Minibinder substitutions against an Exiguobacterium GCN5-related N-acetyltransferase

The target acetyltransferase: MLTIREGTEESAPYKTFLQEKIRTYNNEQSPHHAKKRRAAVYPVHVMVFEEEQIVGGIYGEIYWGWLEIEFLYLPDSLRAQGLGSQLLHRIETLARQSGVNRVLVTTFSFQAYDFYQKYGYETVGVIADYPPGFSHYTLVKHFIPSSGSA

The starting 82-residue binder: MIEFMKMSLSVEDEDFKGVLTIESDLSGRVLSATAEYNRLDDDGDVVDTTEAPPDPVEGRNVDDVDDELVERFRAWVERQRQ

Co-folded model of the target and the binder:
């Protein structure tokens, strides 16, 4: 006999059970999900140094034929020098060199939304009031294939 | 005193992984580059490493050096597969 239980308490056992079952299902349905678990996620990053100190950079991961940009940071002084666009161009070039033609990034309206739009990223998803008073954006960019590898 | 960029890329081809690095000035002129080729086991752990320093790259355009490092890695992988 099946019974249904409802609750509002946090439950690690319920989460663990569901996570394990969903992971198993994903690995059965998607070779890419199974391969990602065993294959290394491919880090790619461009870091800016002043002497021996890291002062900013862009960091991403390559998997499933995408570059996902995870972090972008520059202090105001370096931002004013146009280094943000240089970091973006560099990480996009590195991704193309490894055969990736698509980039994914998420950002809030108070972060870098206008910056990514300026450099050719297309908004494919918006969640308004997430958090309240701001929006959360999902953006993508597709590259034209590189002509210079040979 | 001088600002520079350090770029890192990992390229994988089945059981092999290339870890490629380039340092450049802010204009994209290369200062140095390194390449390291790794053989991976089934769990993705490195079980063998070959250092593959590139030919001299100082002063070249970073985009050209990126292309060359990836091409060298892929050629090396072909040689490993017989």
């Amino acid at each position: 006999m099946l019974t249904i239980r409802e609750g509002t308490e946090e439950s690690a056992p319920y989460k663990t059970f569901l996570q394990e079952k969903i992971r198993t299902y994903n690995n059965e349905q998607s070779p890419h999900h199974a391969k990602k678990r065993r294959a290394a996620v491919y880090p790619v990053h461009v870091m800016v140094f002043e002497e021996e100190q890291i002062v900013g950079g862009i960091y991403g991961e390559i998997y499933w034929g995408w570059l996902e940009i995870e972090f972008l940071y520059l202090p105001d002084s370096l931002r004013a020098q146009g280094l943000g666009s240089q970091l973006l161009h560099r990480i996009e070039t590195l991704a193309r060199q490894s055969g990736v033609n698509r980039v994914l990034v998420t950002t809030f309206s108070f972060q870098a939304y206008d910056f990514y739009q300026k450099y050719g990223y297309e908004t494919v998803g918006v969640i308004a009031d997430y958090p309240p008073g701001f929006s959360h954006y999902t953006l993508v960019k597709h590259f034209i294939p590189s002509s210079g590898s040979a | 005193m001088i600002e520079f960029m350090k770029m890192s890329l990992s390229v994988e081809d089945e059981d092999f992984k290339g870890v490629l690095t380039i340092e450049s000035d802010l204009s994209g002129r290369v200062l140095s580059a390194t390449a390291e080729y790794n053989r991976l086991d089934d769990d993705g752990d490195v079980v063998d490493t070959t250092e593959a320093p590139p030919d001299p790259v100082e002063g070249r355009n970073v985009d050209d050096v990126d292309d060359e490092l990836v091409e060298r890695f892929r050629a090396w992988v072909e040689r490993q597969r017989q």

The site combines a target strand, Tyr42 to Glu50, with a neighboring helix bearing Leu83, Arg90, Leu94 and Gln97. The binder's first strand pairs with that strand, and its helix lies against the target's. All structures here, and all verdicts on binding, come from computation rather than measurement. Each mutant is compared with the parent sequence, the best design so far.

1. Asparagine in place of Leu26 and lysine in place of Asp63: keep or toss? Toss; predicted binding worsens. In the parent, Leu26 rests against target Leu83 and Asp63 forms a salt bridge with target Arg90. The mutant cannot be placed reliably, so lost hydrophobic contact and repulsion between positive charges are only plausible causes.

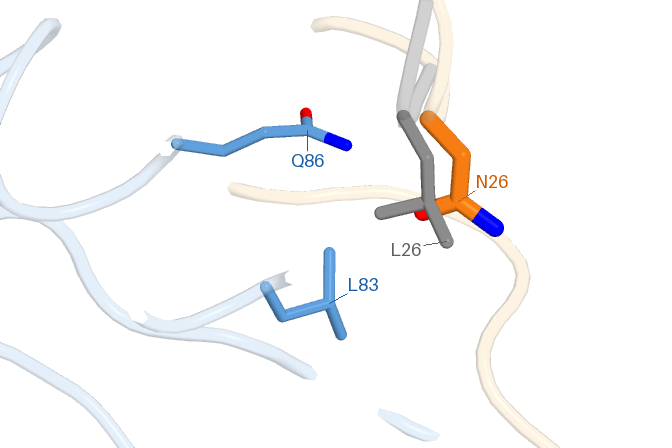
Asparagine in place of Leu26, overlaid on the parent's pose near target Leu83 and Gln86, with the old side chain gray, the new orange and target residues blue. Dashes in these pictures mark polar contacts in a single prediction; the text goes by what most predictions agree on, which may be fewer bonds.

2. Is binding preserved with valine in place of Asp43 and methionine in place of Glu71? Yes, essentially, in the prediction. Valine sits against target Arg38, which aspartate only grazed, and neither side chain at 71 makes lasting contact. Binder Met5 meanwhile loses target Gln86 and Leu87. The parent stays.

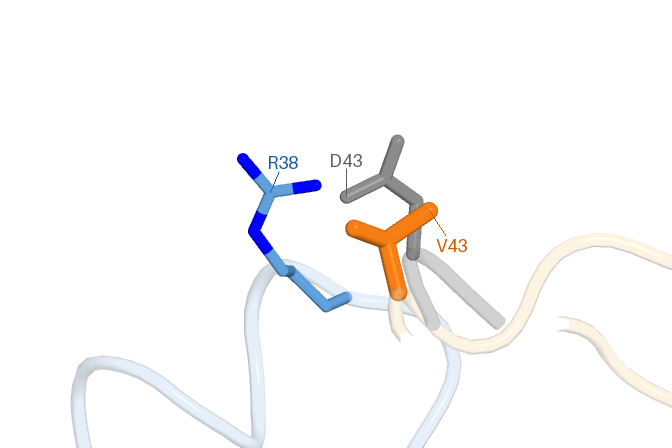
Valine in place of Asp43 near target Arg38, with the parent overlaid on the new pose.

3. Up, down or flat: binding after isoleucine in place of Met7 and threonine in place of Glu71? Flat, as modelled. Isoleucine meets the same target Val46, Arg90 and Leu94, suggesting that another hydrophobic residue can serve here, and position 71 remains unengaged. Neither substitution is retained.

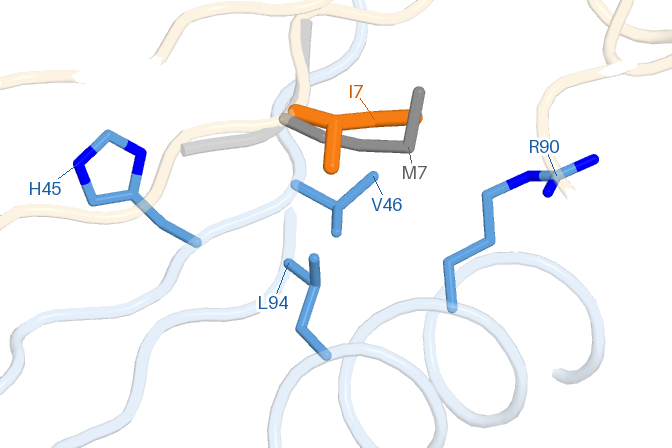
Isoleucine in place of Met7, near target Val46, Arg90 and Leu94.

4. Alanine in place of Ile2: keep or toss? Either; predicted binding is about the same, and the parent stays. Both residues hydrogen-bond to target Glu51 through their backbone, which probably makes the larger side chain dispensable.

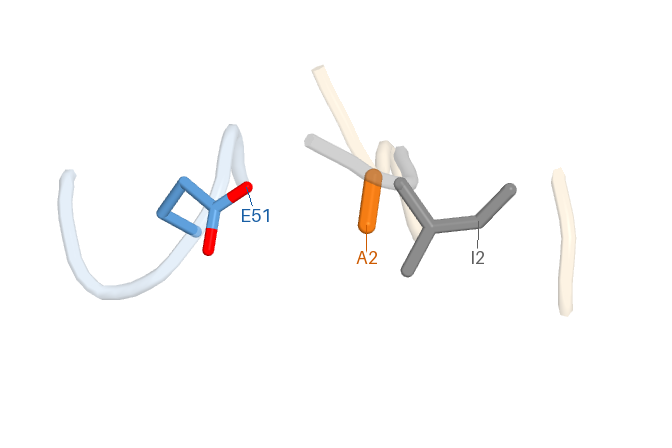
Alanine in place of Ile2, beside target Glu51.

5. Does binding survive leucine in place of Met7 and tyrosine in place of Asp63? It is predicted to weaken. No dependable pose emerges. Tyrosine cannot reproduce the salt bridge to target Arg90, a likely cost, though leucine might also fit Val46 and Leu94 less well than methionine.

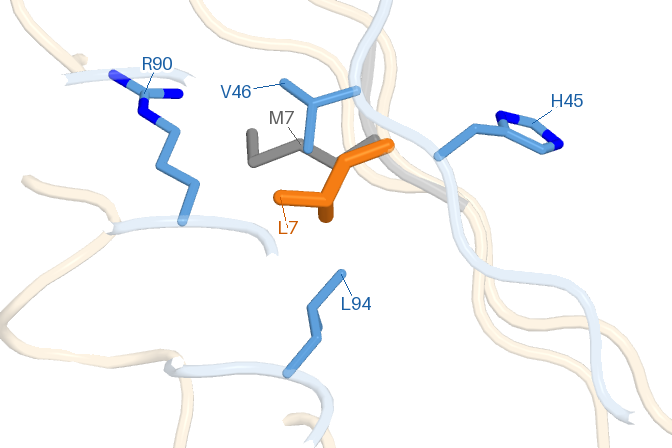
Leucine in place of Met7, near target Val46, Arg90 and Leu94.

6. Which way does binding move with tyrosine in place of Asp66? Sharply up, by prediction. Aspartate touches only target Gln97, whereas tyrosine also reaches Leu94, probably covering a hydrophobic surface that a short, charged side chain cannot. Binder Lys17 gains contact with target Tyr42. This mutant becomes the parent sequence.

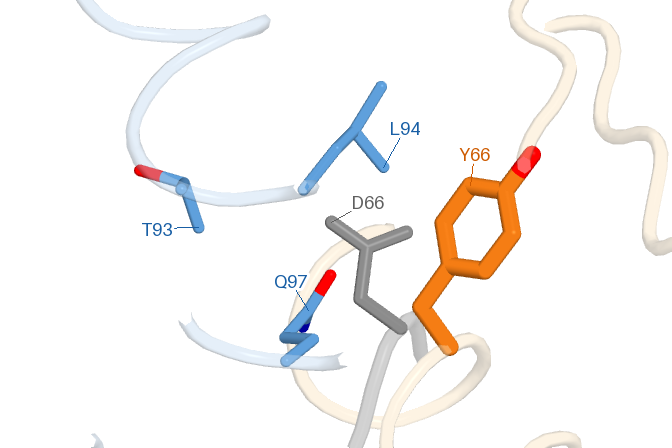
Tyrosine in place of Asp66, near target Leu94 and Gln97.

7. Tyrosine in place of Met1 and asparagine in place of Glu3: keep or toss? Toss; computed binding declines. Tyrosine settles against target Glu50, which methionine only brushed, while asparagine stays as loosely engaged as glutamate. These contacts do not explain the decline.

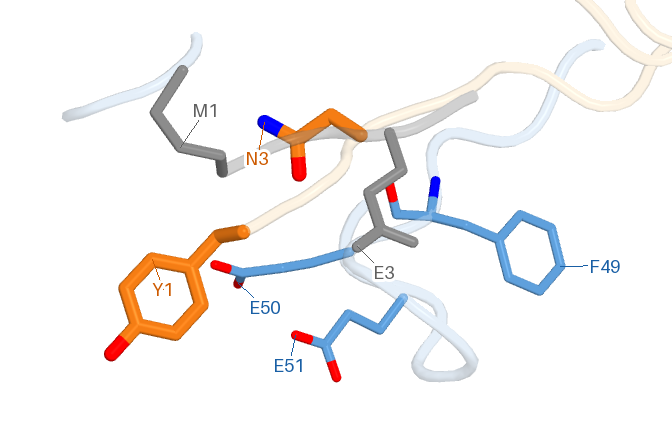
Tyrosine in place of Met1 and asparagine in place of Glu3, near target Phe49, Glu50 and Glu51.

8. Is binding preserved with leucine in place of Met5 and tyrosine in place of Ser10? No, it is predicted to fall. Leucine keeps target Val46 and Val48 but misses Leu87. Tyrosine lies against target Tyr42 and Pro43 without serine's backbone hydrogen bond to Pro43, and binder Leu9 and Val11 lose target Ser98. Either substitution could contribute.

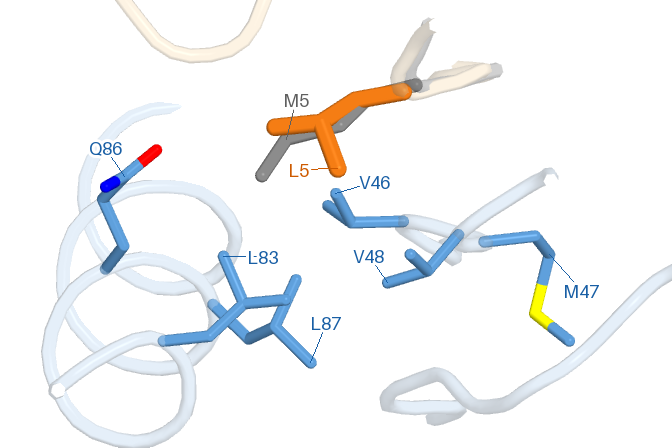
Leucine in place of Met5, near target Val46, Val48 and Leu87.

9. Up, down or flat with tryptophan in place of Ile2 and phenylalanine in place of Ser10? Down, as computed. Tryptophan gains contact and a backbone hydrogen bond with target Glu51, but phenylalanine, like tyrosine before it, gives up the bond to target Pro43, and the Ser98 contacts vanish again. A ring at position 10 may pry this end of the strand loose.

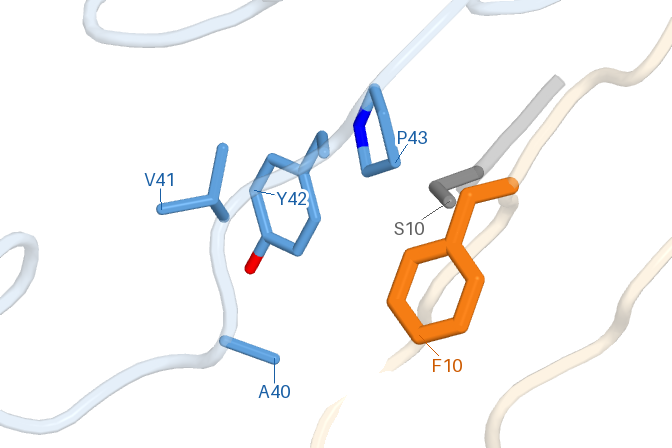
Phenylalanine in place of Ser10, near target Tyr42 and Pro43.

10. Leucine in place of Met5, alone: keep or toss? Toss; predicted binding is far worse. The branched side chain again touches target Val46 and Val48 but not Leu87, and binder Val11 loses target Ser98. Methionine's reach may matter in this parent, though the contact changes look small for so large a drop.

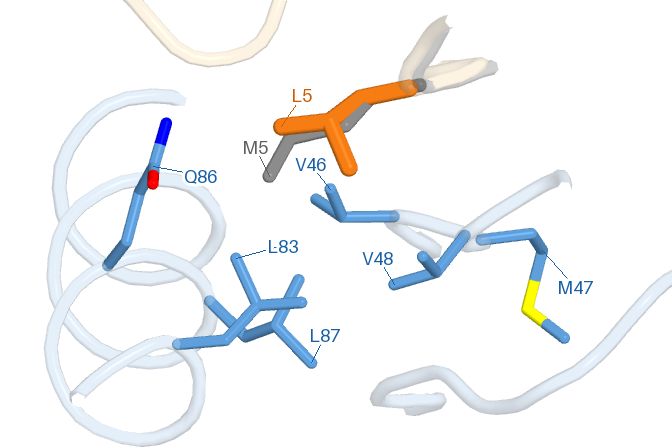
Leucine in place of Met5, near target Val46, Val48 and Leu87.

11. Does binding hold with glutamate in place of Asp63? No, it is expected to weaken. The backbone hydrogen bond to target Gln97 remains, but the longer side chain lies against Thr93 and abandons the Arg90 salt bridge. Negative charge apparently helps only when correctly positioned.

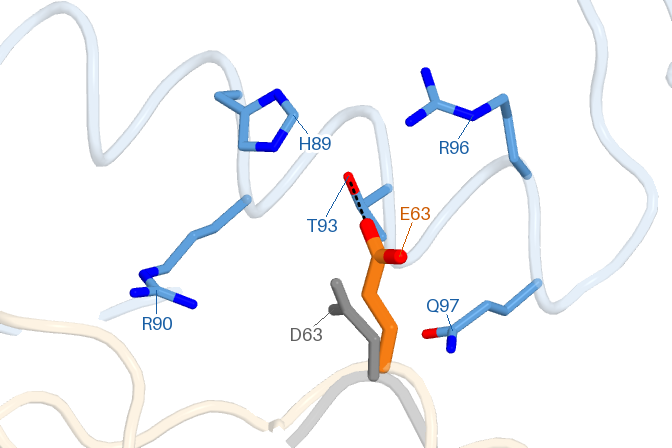
Glutamate in place of Asp63, near target Arg90, Thr93 and Gln97.

12. Where does binding go with glutamate in place of Asp43 and asparagine in place of Tyr66? Down, in the model. Either acid at binder position 43 only skims target Arg38. Asparagine scarcely reaches target Leu94 and Gln97, so losing the ring is the likelier cause.

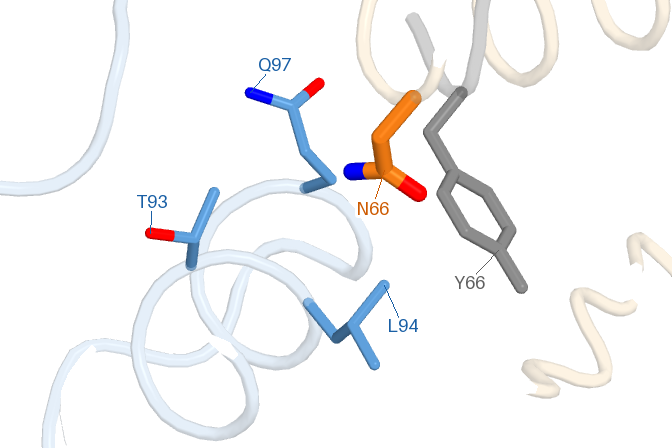
Asparagine in place of Tyr66, near target Leu94 and Gln97.

13. Methionine in place of Phe4 and glutamine in place of Tyr66: keep or toss? Toss; predicted binding drops steeply. Methionine retains the backbone pairing and side-chain contact with target Phe49, while glutamine touches target Leu94 and adds a hydrogen bond to Gln97. The contacts alone do not explain this; perhaps one or both aromatic rings cover these surfaces better than flexible chains.

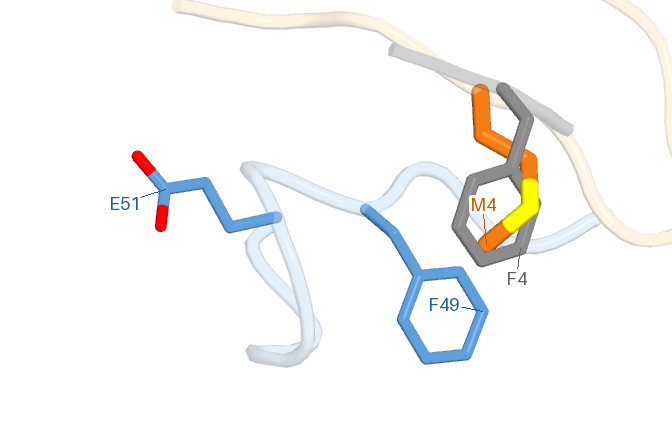
Methionine in place of Phe4, near target Phe49 and Glu51.

14. Is binding preserved with alanine in place of Ile2 and leucine in place of Glu3? Preserved and improved, by prediction. Alanine, like isoleucine, only grazes the target, but leucine nestles against target Glu50, where glutamate brought a like charge and little contact. Alanine's earlier neutrality points toward leucine, although that was in another parent. Both substitutions carry forward.

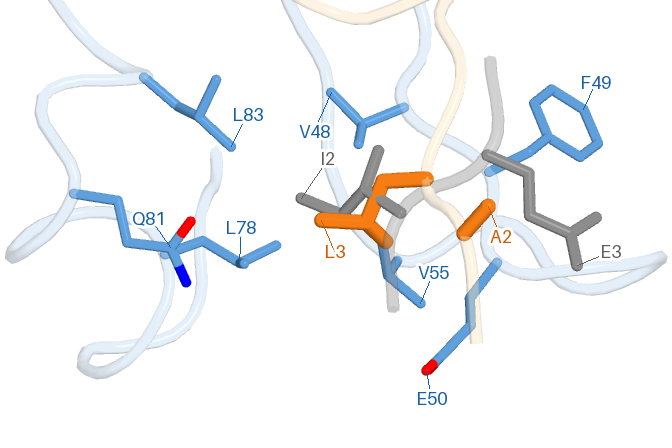
Alanine in place of Ile2 and leucine in place of Glu3, near target Val48, Phe49 and Glu50.

15. Up, down or flat after alanine in place of Asp67? Predicted binding goes down. Aspartate hydrogen-bonds to target Gln97, while alanine has no polar side chain and hardly reaches it. The lost bond probably accounts for the difference.

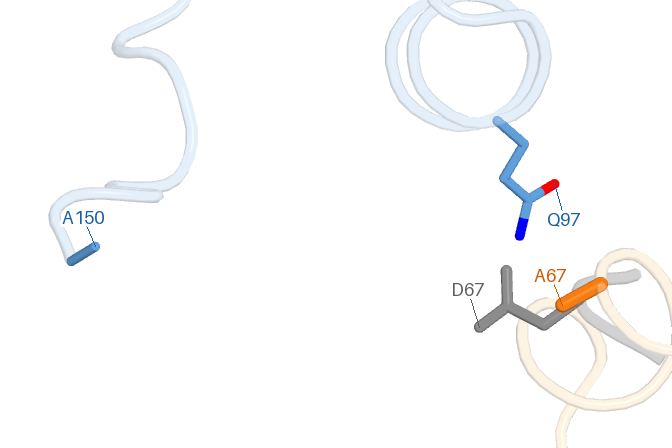
Alanine in place of Asp67, near target Gln97.

16. Leucine in place of Met5 and glycine in place of Lys6: keep or toss? Keep; modelled binding improves, and this mutant becomes the parent. Leucine touches target Val46 and Val48, giving up Gln86 and Leu87. Glycine loses lysine's contact with target Phe49 but stays paired with Met47. Binder Ser10 and Arg74 gain hydrogen bonds to the backbone of target Pro43 and Ser98, respectively. Since leucine alone fared badly, glycine may let the strand resettle around it, although positions 2 and 3 have also changed since then.

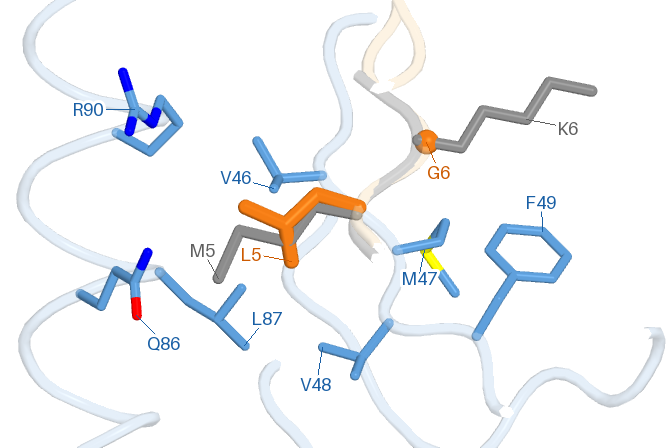
Leucine in place of Met5 and glycine in place of Lys6, near target Val46, Met47, Val48 and Phe49.

17. Is binding preserved with phenylalanine in place of Ser8 and methionine in place of Glu12? No, it is predicted to fall sharply. Phenylalanine stays paired with target His45 and adds contact with Pro43, but methionine loses glutamate's hydrogen bond to target Tyr42. The new bonds from binder Ser10 and Arg74 also disappear, as does Lys17's contact with Tyr42. Crowding, lost polarity or both may be responsible.

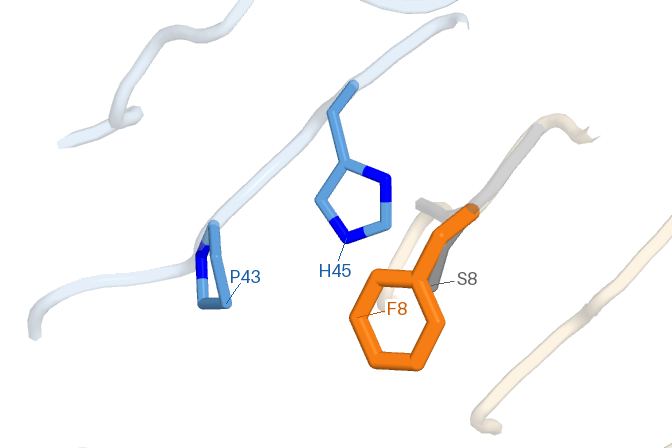
Phenylalanine in place of Ser8, near target Pro43 and His45.

The best design is mutant 16, which carries Ala2, Leu3, Leu5, Gly6 and Tyr66 and is predicted to bind far better than the start, with a confidently modelled interface: MALFLGMSLSVEDEDFKGVLTIESDLSGRVLSATAEYNRLDDDGDVVDTTEAPPDPVEGRNVDDVYDELVERFRAWVERQRQ

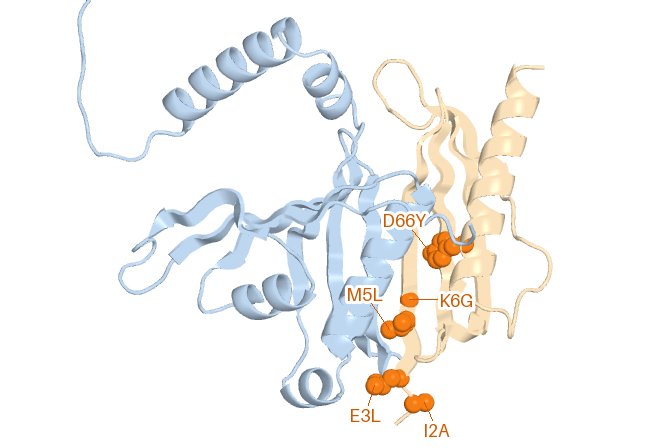
The final complex, with the target pale blue, the binder pale orange and side chains that differ from the start as orange spheres.

For this target, the predictions favor a binder strand whose positions 4, 6, 8 and 10 pair with the target backbone at Phe49, Met47, His45 and Pro43. Hydrophobic side chains at binder positions 5, 7 and 9 cover target Val44, Val46, Val48 and Leu94, with Leu26 against target Leu83. Binder Phe4 and Leu3 lie against target Phe49 and Glu50, and small serines at 8 and 10 accompany Glu12's hydrogen bond to target Tyr42.

On the binder helix, the predictions favor tyrosine at 66 over target Leu94, aspartate at 63 for Arg90 and aspartate at 67 for Gln97. They argue against replacing either aspartate and, less firmly because other substitutions came along, against asparagine or glutamine at 66 and rings at 8 or 10. Leucine at 5 is favored only in the design that also has Gly6, so neighboring strand positions are best judged together.